The site on this target, a bacterial DUF4365 domain-containing protein, posed a mixed chemical problem. Its strands and loops presented greasy side chains, which shed water when covered, beside polar backbone groups, which need hydrogen-bond partners once water is displaced. A 67-residue helical minibinder had to accommodate both.

Target sequence: MQLTRQIGEHLVAAELGRRGYLAAPFAGNVPMFDLLAADARGYSIPVQVKAINGGSWQFSADKFLEIVTENGTQEVRGRITLLNPELVCIFVVLKGLGRDEFYIFQLRDLQDHCELVYKPRGPGSKNPTSFHCAVSPKEFERFRDNWDLLERAFEAMQSTGSPLLWD

Starting binder: SQRKEFKKYLRDFEREIRKSRRKLRRNAAAGVSPGSPSNLQLVAEIRVLSNLAAMTRRLLRAGELSD

Co-folded model of the target and the binder:
């Protein structure tokens, strides 16, 4: 699925450009996001991208929920504390030129979904160590074209202006 | 543990910030304009990583992470 992922990242970068943002791949080696988006003032935010050409976006529930496995049985003990719950996510459905779909939300929204729908593996499970979870475009229809979230994210980044404040 | 994981994230963020700052210094010594696209991206990276590091430090101080 590397081609699907690459197409999704390029589509997001192009759409951000059309909307007046600069977008660049993050050059470093941290696992938290795929792109940096910058507004006209130079404020920057991290963005996570996922893409599908059908079905649902896949993810691992243990990224969002505290799951304990004992004797082949899973128990959800609570939520994982997210480092950046406000991380902007832009998920893409590839449908062809002019028909691609964009879903814009925060990482906490994906965690809420995961907590709502994840079913811990019980005794006799075929895949007792699986943490597989998914979200469909239909389930996230309320986030379709939610581009105003980006403006709100940049407005929240208004800072006192000193880089030393953050060190 | 989650606390241990967040301490590792903090080290990773701090390492990447140091790398980006060194690159800015090398670019300055080489006469690269502060407004060049590569320097603007390095500044953006440092700001995002610094915010993430600050979030991580707050969570580590608050004692809300599992051991």
């Amino acid at each position: 699925m590397q081609l699907t992922r690459q197409i999704g990242e390029h589509l997001v970068a192009a759409e951000l450009g059309r909307r007046g943002y600069l977008a660049a791949p993050f050059a470093g080696n941290v696992p938290m996001f795929d792109l940096l988006a910058a507004d006209a003032r130079g404020y920057s935010i991290p963005v996570q991208v996922k893409a599908i050409n059908g079905g649902s976006w896949q993810f691992s529930a243990d990224k969002f929920l505290e799951i304990v496995t004992e004797n082949g049985t899973q128990e959800v003990r609570g939520r994982i504390t997210l480092l950046n719950p406000e991380l902007v996510c832009i998920f893409v459905v590839l449908k062809g030129l002019g028909r691609d779909e964009f879903y814009i939300f925060q990482l906490r929204d994906l965690q809420d979904h995961c907590e709502l729908v994840y079913k811990p593996r019980g005794p006799g499970s075929k895949n007792p160590t699986s943490f597989h979870c998914a979200v469909s475009p239909k389930e996230f229809e309320r986030f379709r074209d939610n581009w105003d979230l980006l403006e709100r994210a940049f407005e929240a980044m208004q800072s006192t202006g000193s880089p030393l404040l953050w060190d | 543990s989650q606390r241990k994981e967040f301490k590792k994230y903090l080290r990773d963020f701090e390492r990447e910030i140091r790398k980006s700052r060194r690159k800015l210094r090398r670019n300055a010594a080489a006469g690269v304009s502060p407004g060049s696209p590569s320097n603007l991206q390095l500044v953006a990276e440092i700001r995002v990583l610094s915010n993430l590091a600050a979030m991580t430090r707050r969570l580590l101080r608050a004692g809300e992470l599992s051991d």

All structures and outcomes here were computed, with each verdict resting on a modelled interface rather than an experiment.

Initially, the binder's first helix lay against target residues including V30, M32 and L83, while its second crossed F26, F33, L36 and P46. Each step was compared with the reference, the best design up to that point. Swaps always name binder residues.

## Step 1: Q2R

Q2R, at the start of the first helix, was predicted to strengthen binding and became the reference. Glutamine had rested on target T81 and hydrogen-bonded to its backbone. Arginine kept that bond and lay against target I80, which its longer chain plausibly reached more easily. A salt bridge between binder R21 and target D167 disappeared without cancelling the gain.

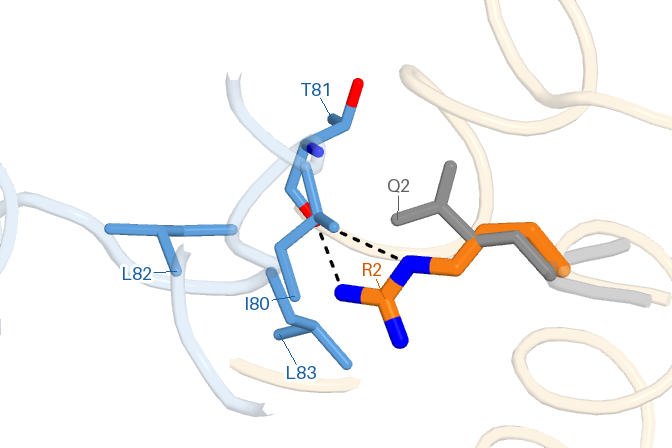
Q2R beside target I80 and T81, with the old side chain gray, the new one orange and target residues blue. These views use one predicted model apiece and draw its polar contacts as dashes; only those that persist from model to model count as bonds in the text.

## Step 2: L52Q

With L52Q in the second helix, predicted affinity was essentially unchanged. Leucine had contacted target F33 and N84, whereas glutamine met F33 and P46. Binder D12 and F13 also gained contact with target P31, perhaps offsetting the lost hydrophobicity. The reference kept leucine.

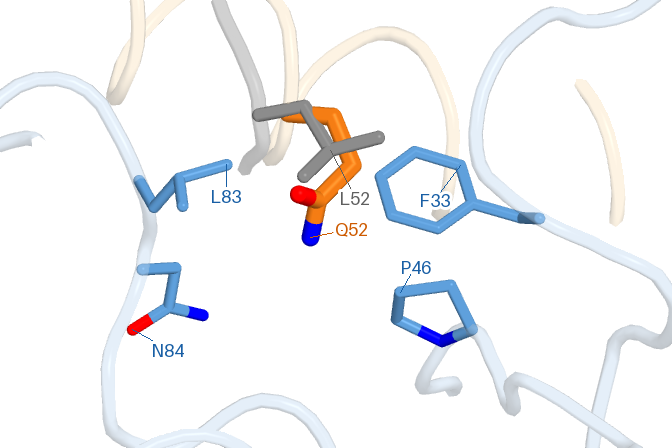
L52Q among target F33, P46, L83 and N84.

## Step 3: R2D

R2D gave a poorer predicted binder and was dropped. Aspartate only grazed target I80 and T81, and the backbone hydrogen bond was gone. Its short reach or its negative charge could have been responsible.

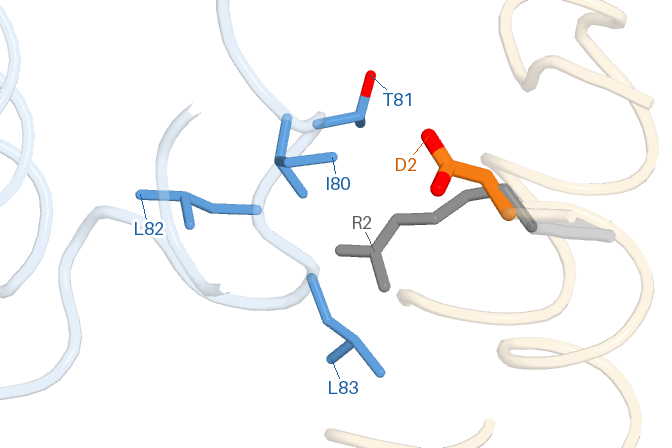
R2D near target I80 and T81.

## Step 4: R2N

R2N was expected to reduce affinity, so arginine stayed. Neutral asparagine lost the same hold on target I80 and T81 as aspartate had. Since both glutamine and arginine reached the T81 backbone, insufficient length was a likelier common explanation than charge.

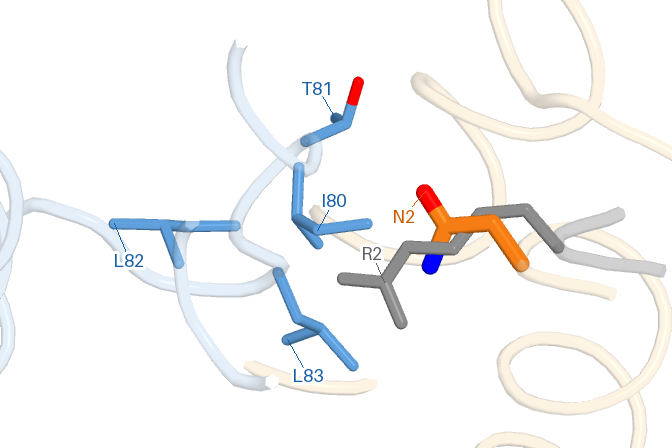
R2N alongside target I80 and T81.

## Step 5: F6Y

F6Y, in the first helix, left predicted binding about level and was not retained. The pose shifted, with tyrosine meeting target L82 where phenylalanine had met L83. Binder R2 traded its bond to target T81 for a backbone hydrogen bond to target D62 and a salt bridge with target E66, an apparently even exchange.

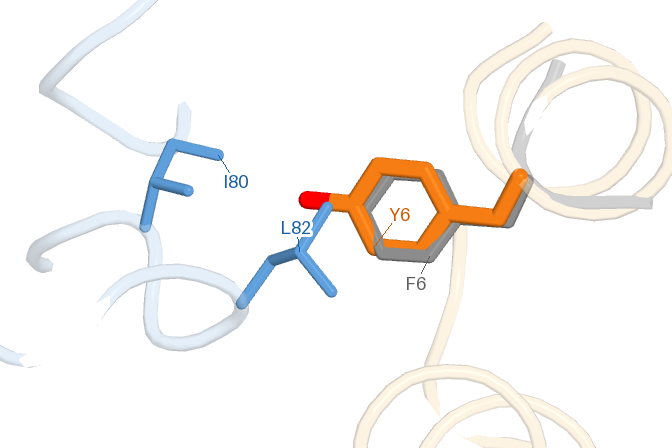
F6Y near target I80 and L82, with the old binder laid onto the new pose.

## Step 6: F13W, E45M and L49F

Together, F13W, E45M and L49F were predicted to diminish binding sharply and were discarded. Binder F13 had covered target V30, M32 and L83. In the second helix, E45 had touched target F26 and L36 and bonded to the A27 backbone, while L49 also met F26. The variant could not be placed reliably. Crowding by larger rings or loss of the polar anchor was conceivable, but no single swap could be blamed.

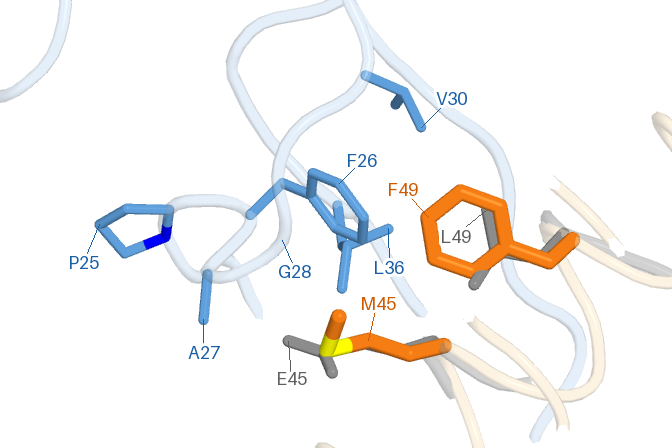
E45M and L49F near target F26, A27 and L36, with the variant laid onto the earlier design's pose.

## Step 7: E64A

E64A, in the binder's closing loop, made no appreciable difference to predicted affinity. Both side chains merely skimmed target T81, so removing the charge apparently sacrificed little. Glutamate remained.

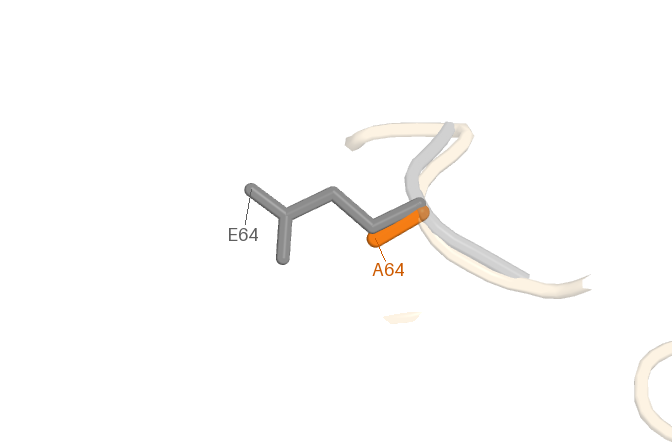
E64A, with no target residue close enough to be drawn.

## Step 8: A44L

The A44L variant was neither a better nor a poorer predicted binder, and was set aside. In the second helix, alanine had just brushed target S44, whereas leucine settled against S44 and A38. There was room for bulk, but covering these small residues seemed to offer little.

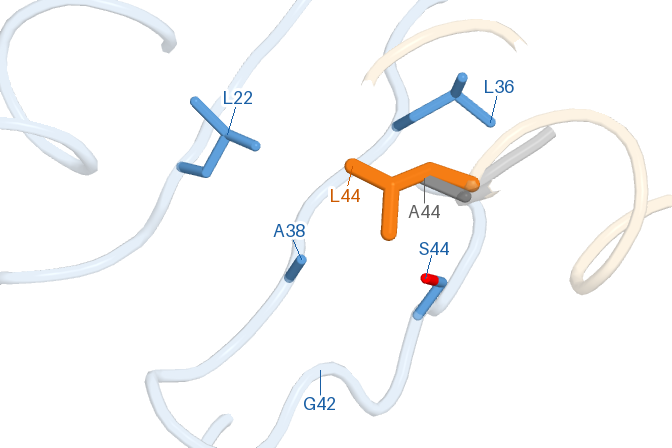
A44L facing target A38 and S44.

## Step 9: V43F

Predicted binding held steady with V43F, also in the second helix, and valine was kept. Faint contact with target P163 and L164 gave way to equally faint contact with W166, suggesting that the ring buried little surface. A new bond from binder E16 to the target N29 backbone brought no net benefit.

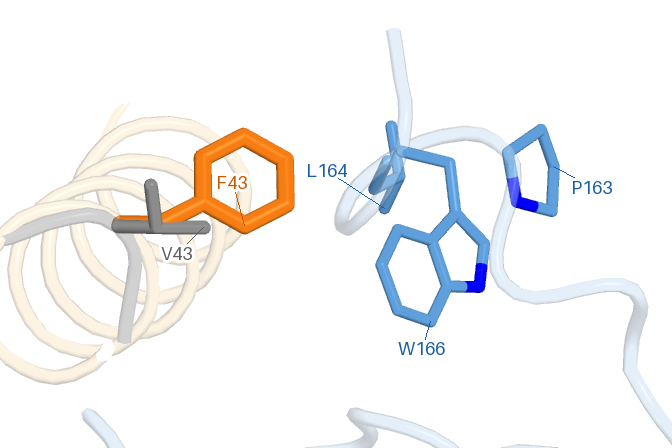
V43F near target P163, L164 and W166.

## Step 10: R21K

R21K, in the first helix, was expected to leave affinity much as it was, and was not adopted. Arginine had lacked a lasting target partner since step 1, and the similarly charged lysine found none.

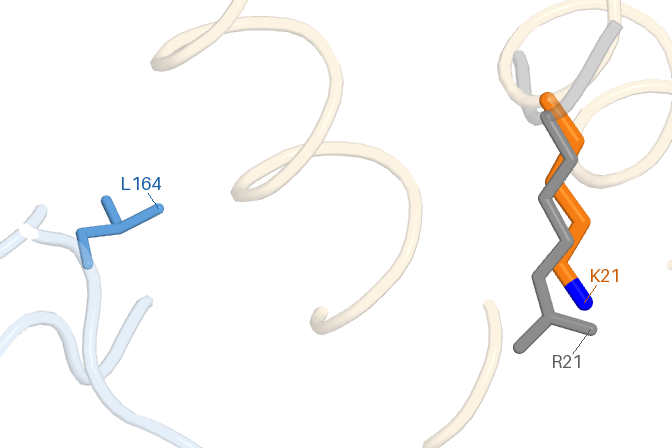
R21K in the vicinity of target L164.

## Step 11: L59H

L59H, late in the second helix, was predicted to boost binding and entered the reference. Leucine had offered only nonpolar contact with target L83. Histidine preserved that contact and hydrogen-bonded to the backbone of target L82 and L83. Its ring probably suited this loop by covering a greasy side chain while also satisfying polar groups.

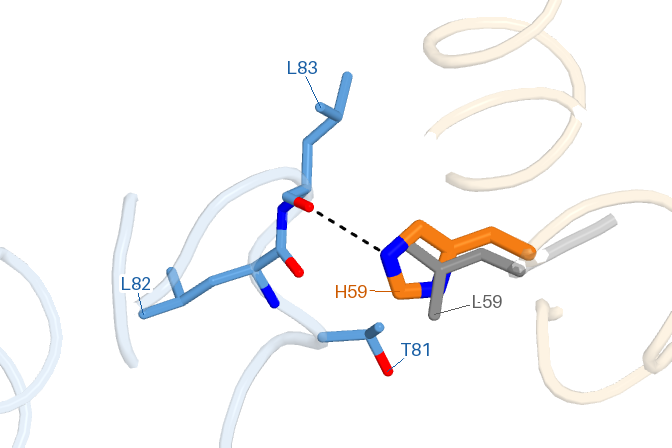
L59H against target L82 and L83.

## Step 12: V48L

V48L produced a comparable predicted binder, leaving the reference unchanged. Valine, midway along the second helix, had nestled among target F33, L36, S44, I45 and P46. Leucine retained all but S44, which gained a hydrogen bond from the backbone of binder A44. The pocket appeared to tolerate a slightly larger aliphatic group.

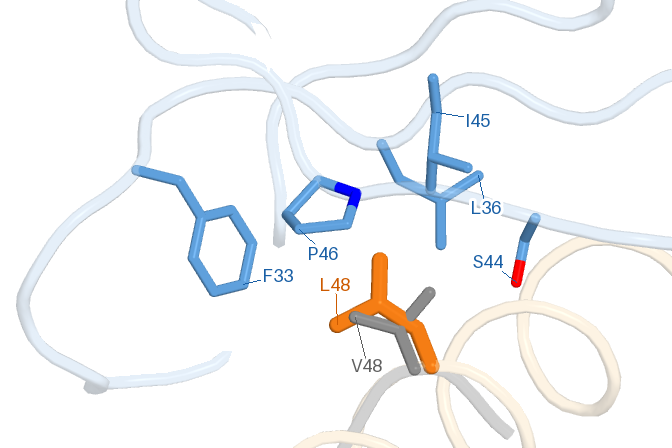
V48L among target F33, L36, S44, I45 and P46.

## Step 13: V32I, R47Q and T56A

Predicted affinity was higher with V32I, R47Q and T56A, and all three were carried forward. Position 32, in the loop between the helices, made no persistent contact before or after. In the second helix, R47 had leaned on target L165, whereas glutamine bonded to the backbone of target G42 and S44 and lay against Y43 and S44. Alanine at 56 loosened threonine's contact with target L83, and binder Y9 lost its own contact there. The amide's pairing with the strand was an attractive explanation, but no swap was tested alone.

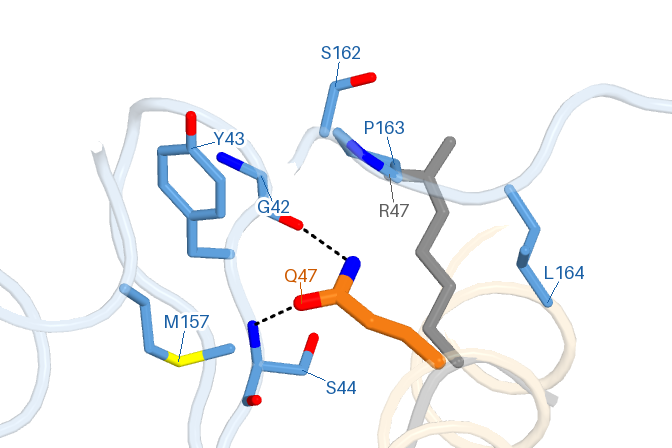
R47Q beside target G42, Y43 and S44.

## Step 14: Y9W, Q41K and L49F

Combining Y9W, Q41K and L49F scarcely moved predicted affinity, and none was kept. Tryptophan added target L83 to tyrosine's contact with M32. Lysine preserved glutamine's contact with target A24 and its bond to the P25 backbone, and added L36. Phenylalanine extended from target F26 to V30 and F33, while binder F6 lost target T81. Broader coverage thus brought no predicted gain, although L49F now seemed unlikely to explain step 6 by itself.

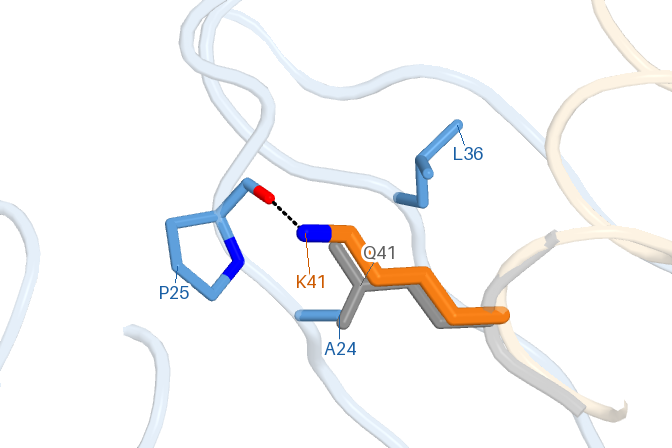
Q41K near target A24, P25 and L36.

## Step 15: R21Q

R21Q had no clear effect on predicted binding and was not taken up. Glutamine, like arginine and lysine, formed no stable contact, suggesting that the charge here mattered little.

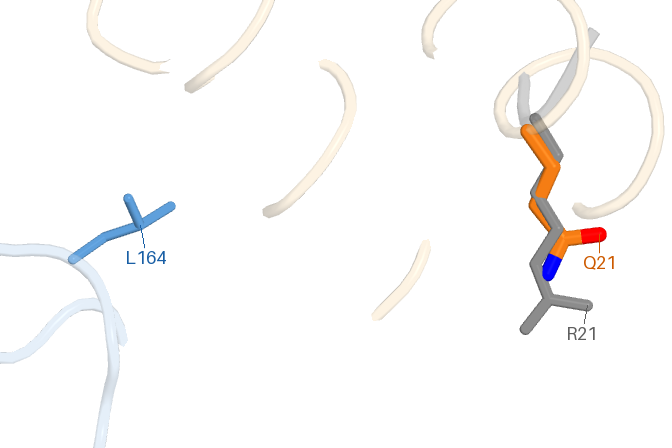
R21Q with target L164 nearby.

## Step 16: Y9W

On its own, Y9W was predicted to bind about as well as the reference, which kept tyrosine. The larger ring in the first helix again spanned target M32 and L83 instead of M32 alone. Why the added contact yielded nothing was unclear.

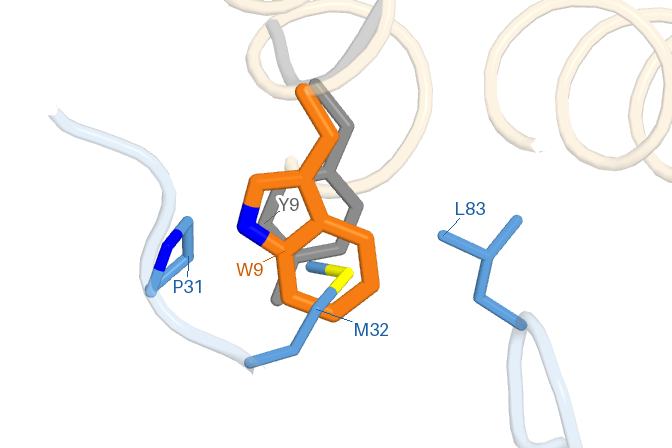
Y9W beside target M32 and L83.

## Step 17: I46V

Expected affinity stayed level with I46V in the second helix, so isoleucine remained. Neither residue engaged the target consistently, and removing a methyl group presumably left the interface undisturbed.

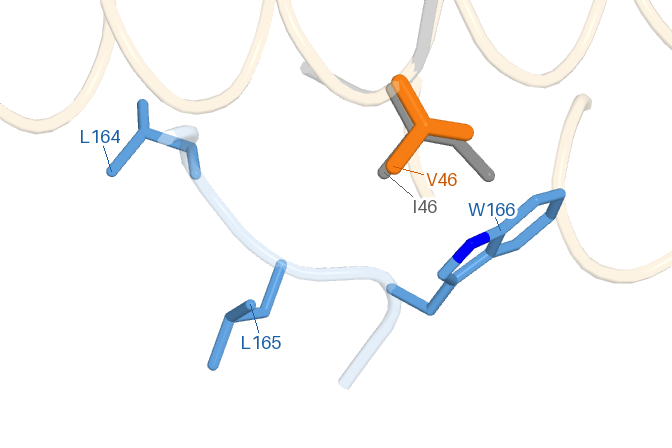
I46V near target L164, L165 and W166.

## Step 18: V48F

V48F was predicted to weaken binding greatly and was rejected. Phenylalanine still met target F33, L36 and P46 but lost valine's contacts with S44 and I45. Binder Q47 also lost its bonds to target G42 and S44, and binder Q41 left target A24. A rigid ring probably exceeded the space that accepted valine or leucine, prying the helix from the strand.

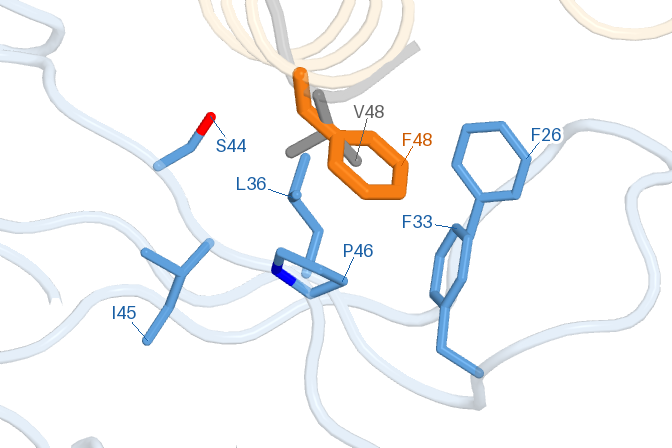
V48F among target F33, L36, S44, I45 and P46.

## Step 19: L52I

L52I made a much poorer predicted binder and was not kept. Isoleucine retained target F33 but exchanged N84 for L83, and binder F6 lost target T81. These contacts hardly explained so large a drop, since glutamine had given up N84 harmlessly. Branching next to the backbone, absent from both leucine and glutamine, may have fitted the helix or the site badly.

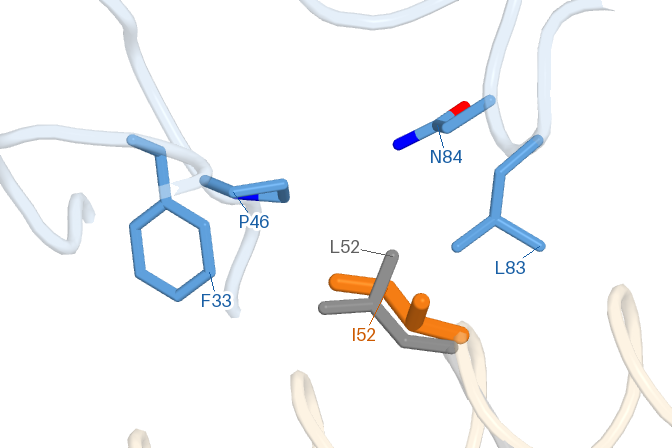
L52I among target F33, P46, L83 and N84.

## The resulting design

The best design was that of step 13, carrying Q2R, V32I, R47Q, T56A and L59H. It was a far better predicted binder than the starting sequence, with a confidently modelled interface.

Final binder: SRRKEFKKYLRDFEREIRKSRRKLRRNAAAGISPGSPSNLQLVAEIQVLSNLAAMARRHLRAGELSD

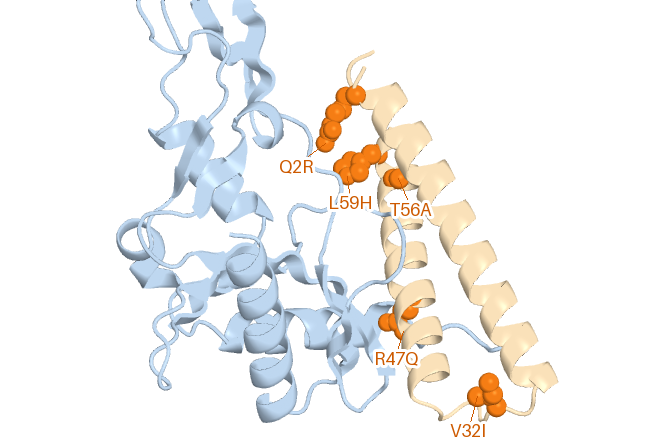
The whole final complex, with the target pale blue, the binder pale orange and side chains that differ from the start as orange spheres.

The predictions favored a closely fitted nonpolar center bordered by side chains that bonded to the target's backbone. At the center, binder position 48 suited valine or leucine against target F33, L36 and P46, and position 52 accepted leucine or glutamine. Binder F6, Y9, F13 and L49 covered the hydrophobic patch around target F26, V30, M32 and L83.

At the border, the models preferred long, polar arginine at binder position 2 for target I80 and T81, and histidine at 59 for the target L82 and L83 backbone. Binder Q41 bonded to target P25, and Q47 to target G42 and S44, although the benefit of Q47 was seen only alongside V32I and T56A.

The swaps tried at binder positions 21, 43, 44, 46 and 64 offered nothing, nor did larger side chains at 6 and 9. The predictions argued against short side chains at 2, an aromatic ring at 48, isoleucine at 52, and the combination of F13W, E45M and L49F.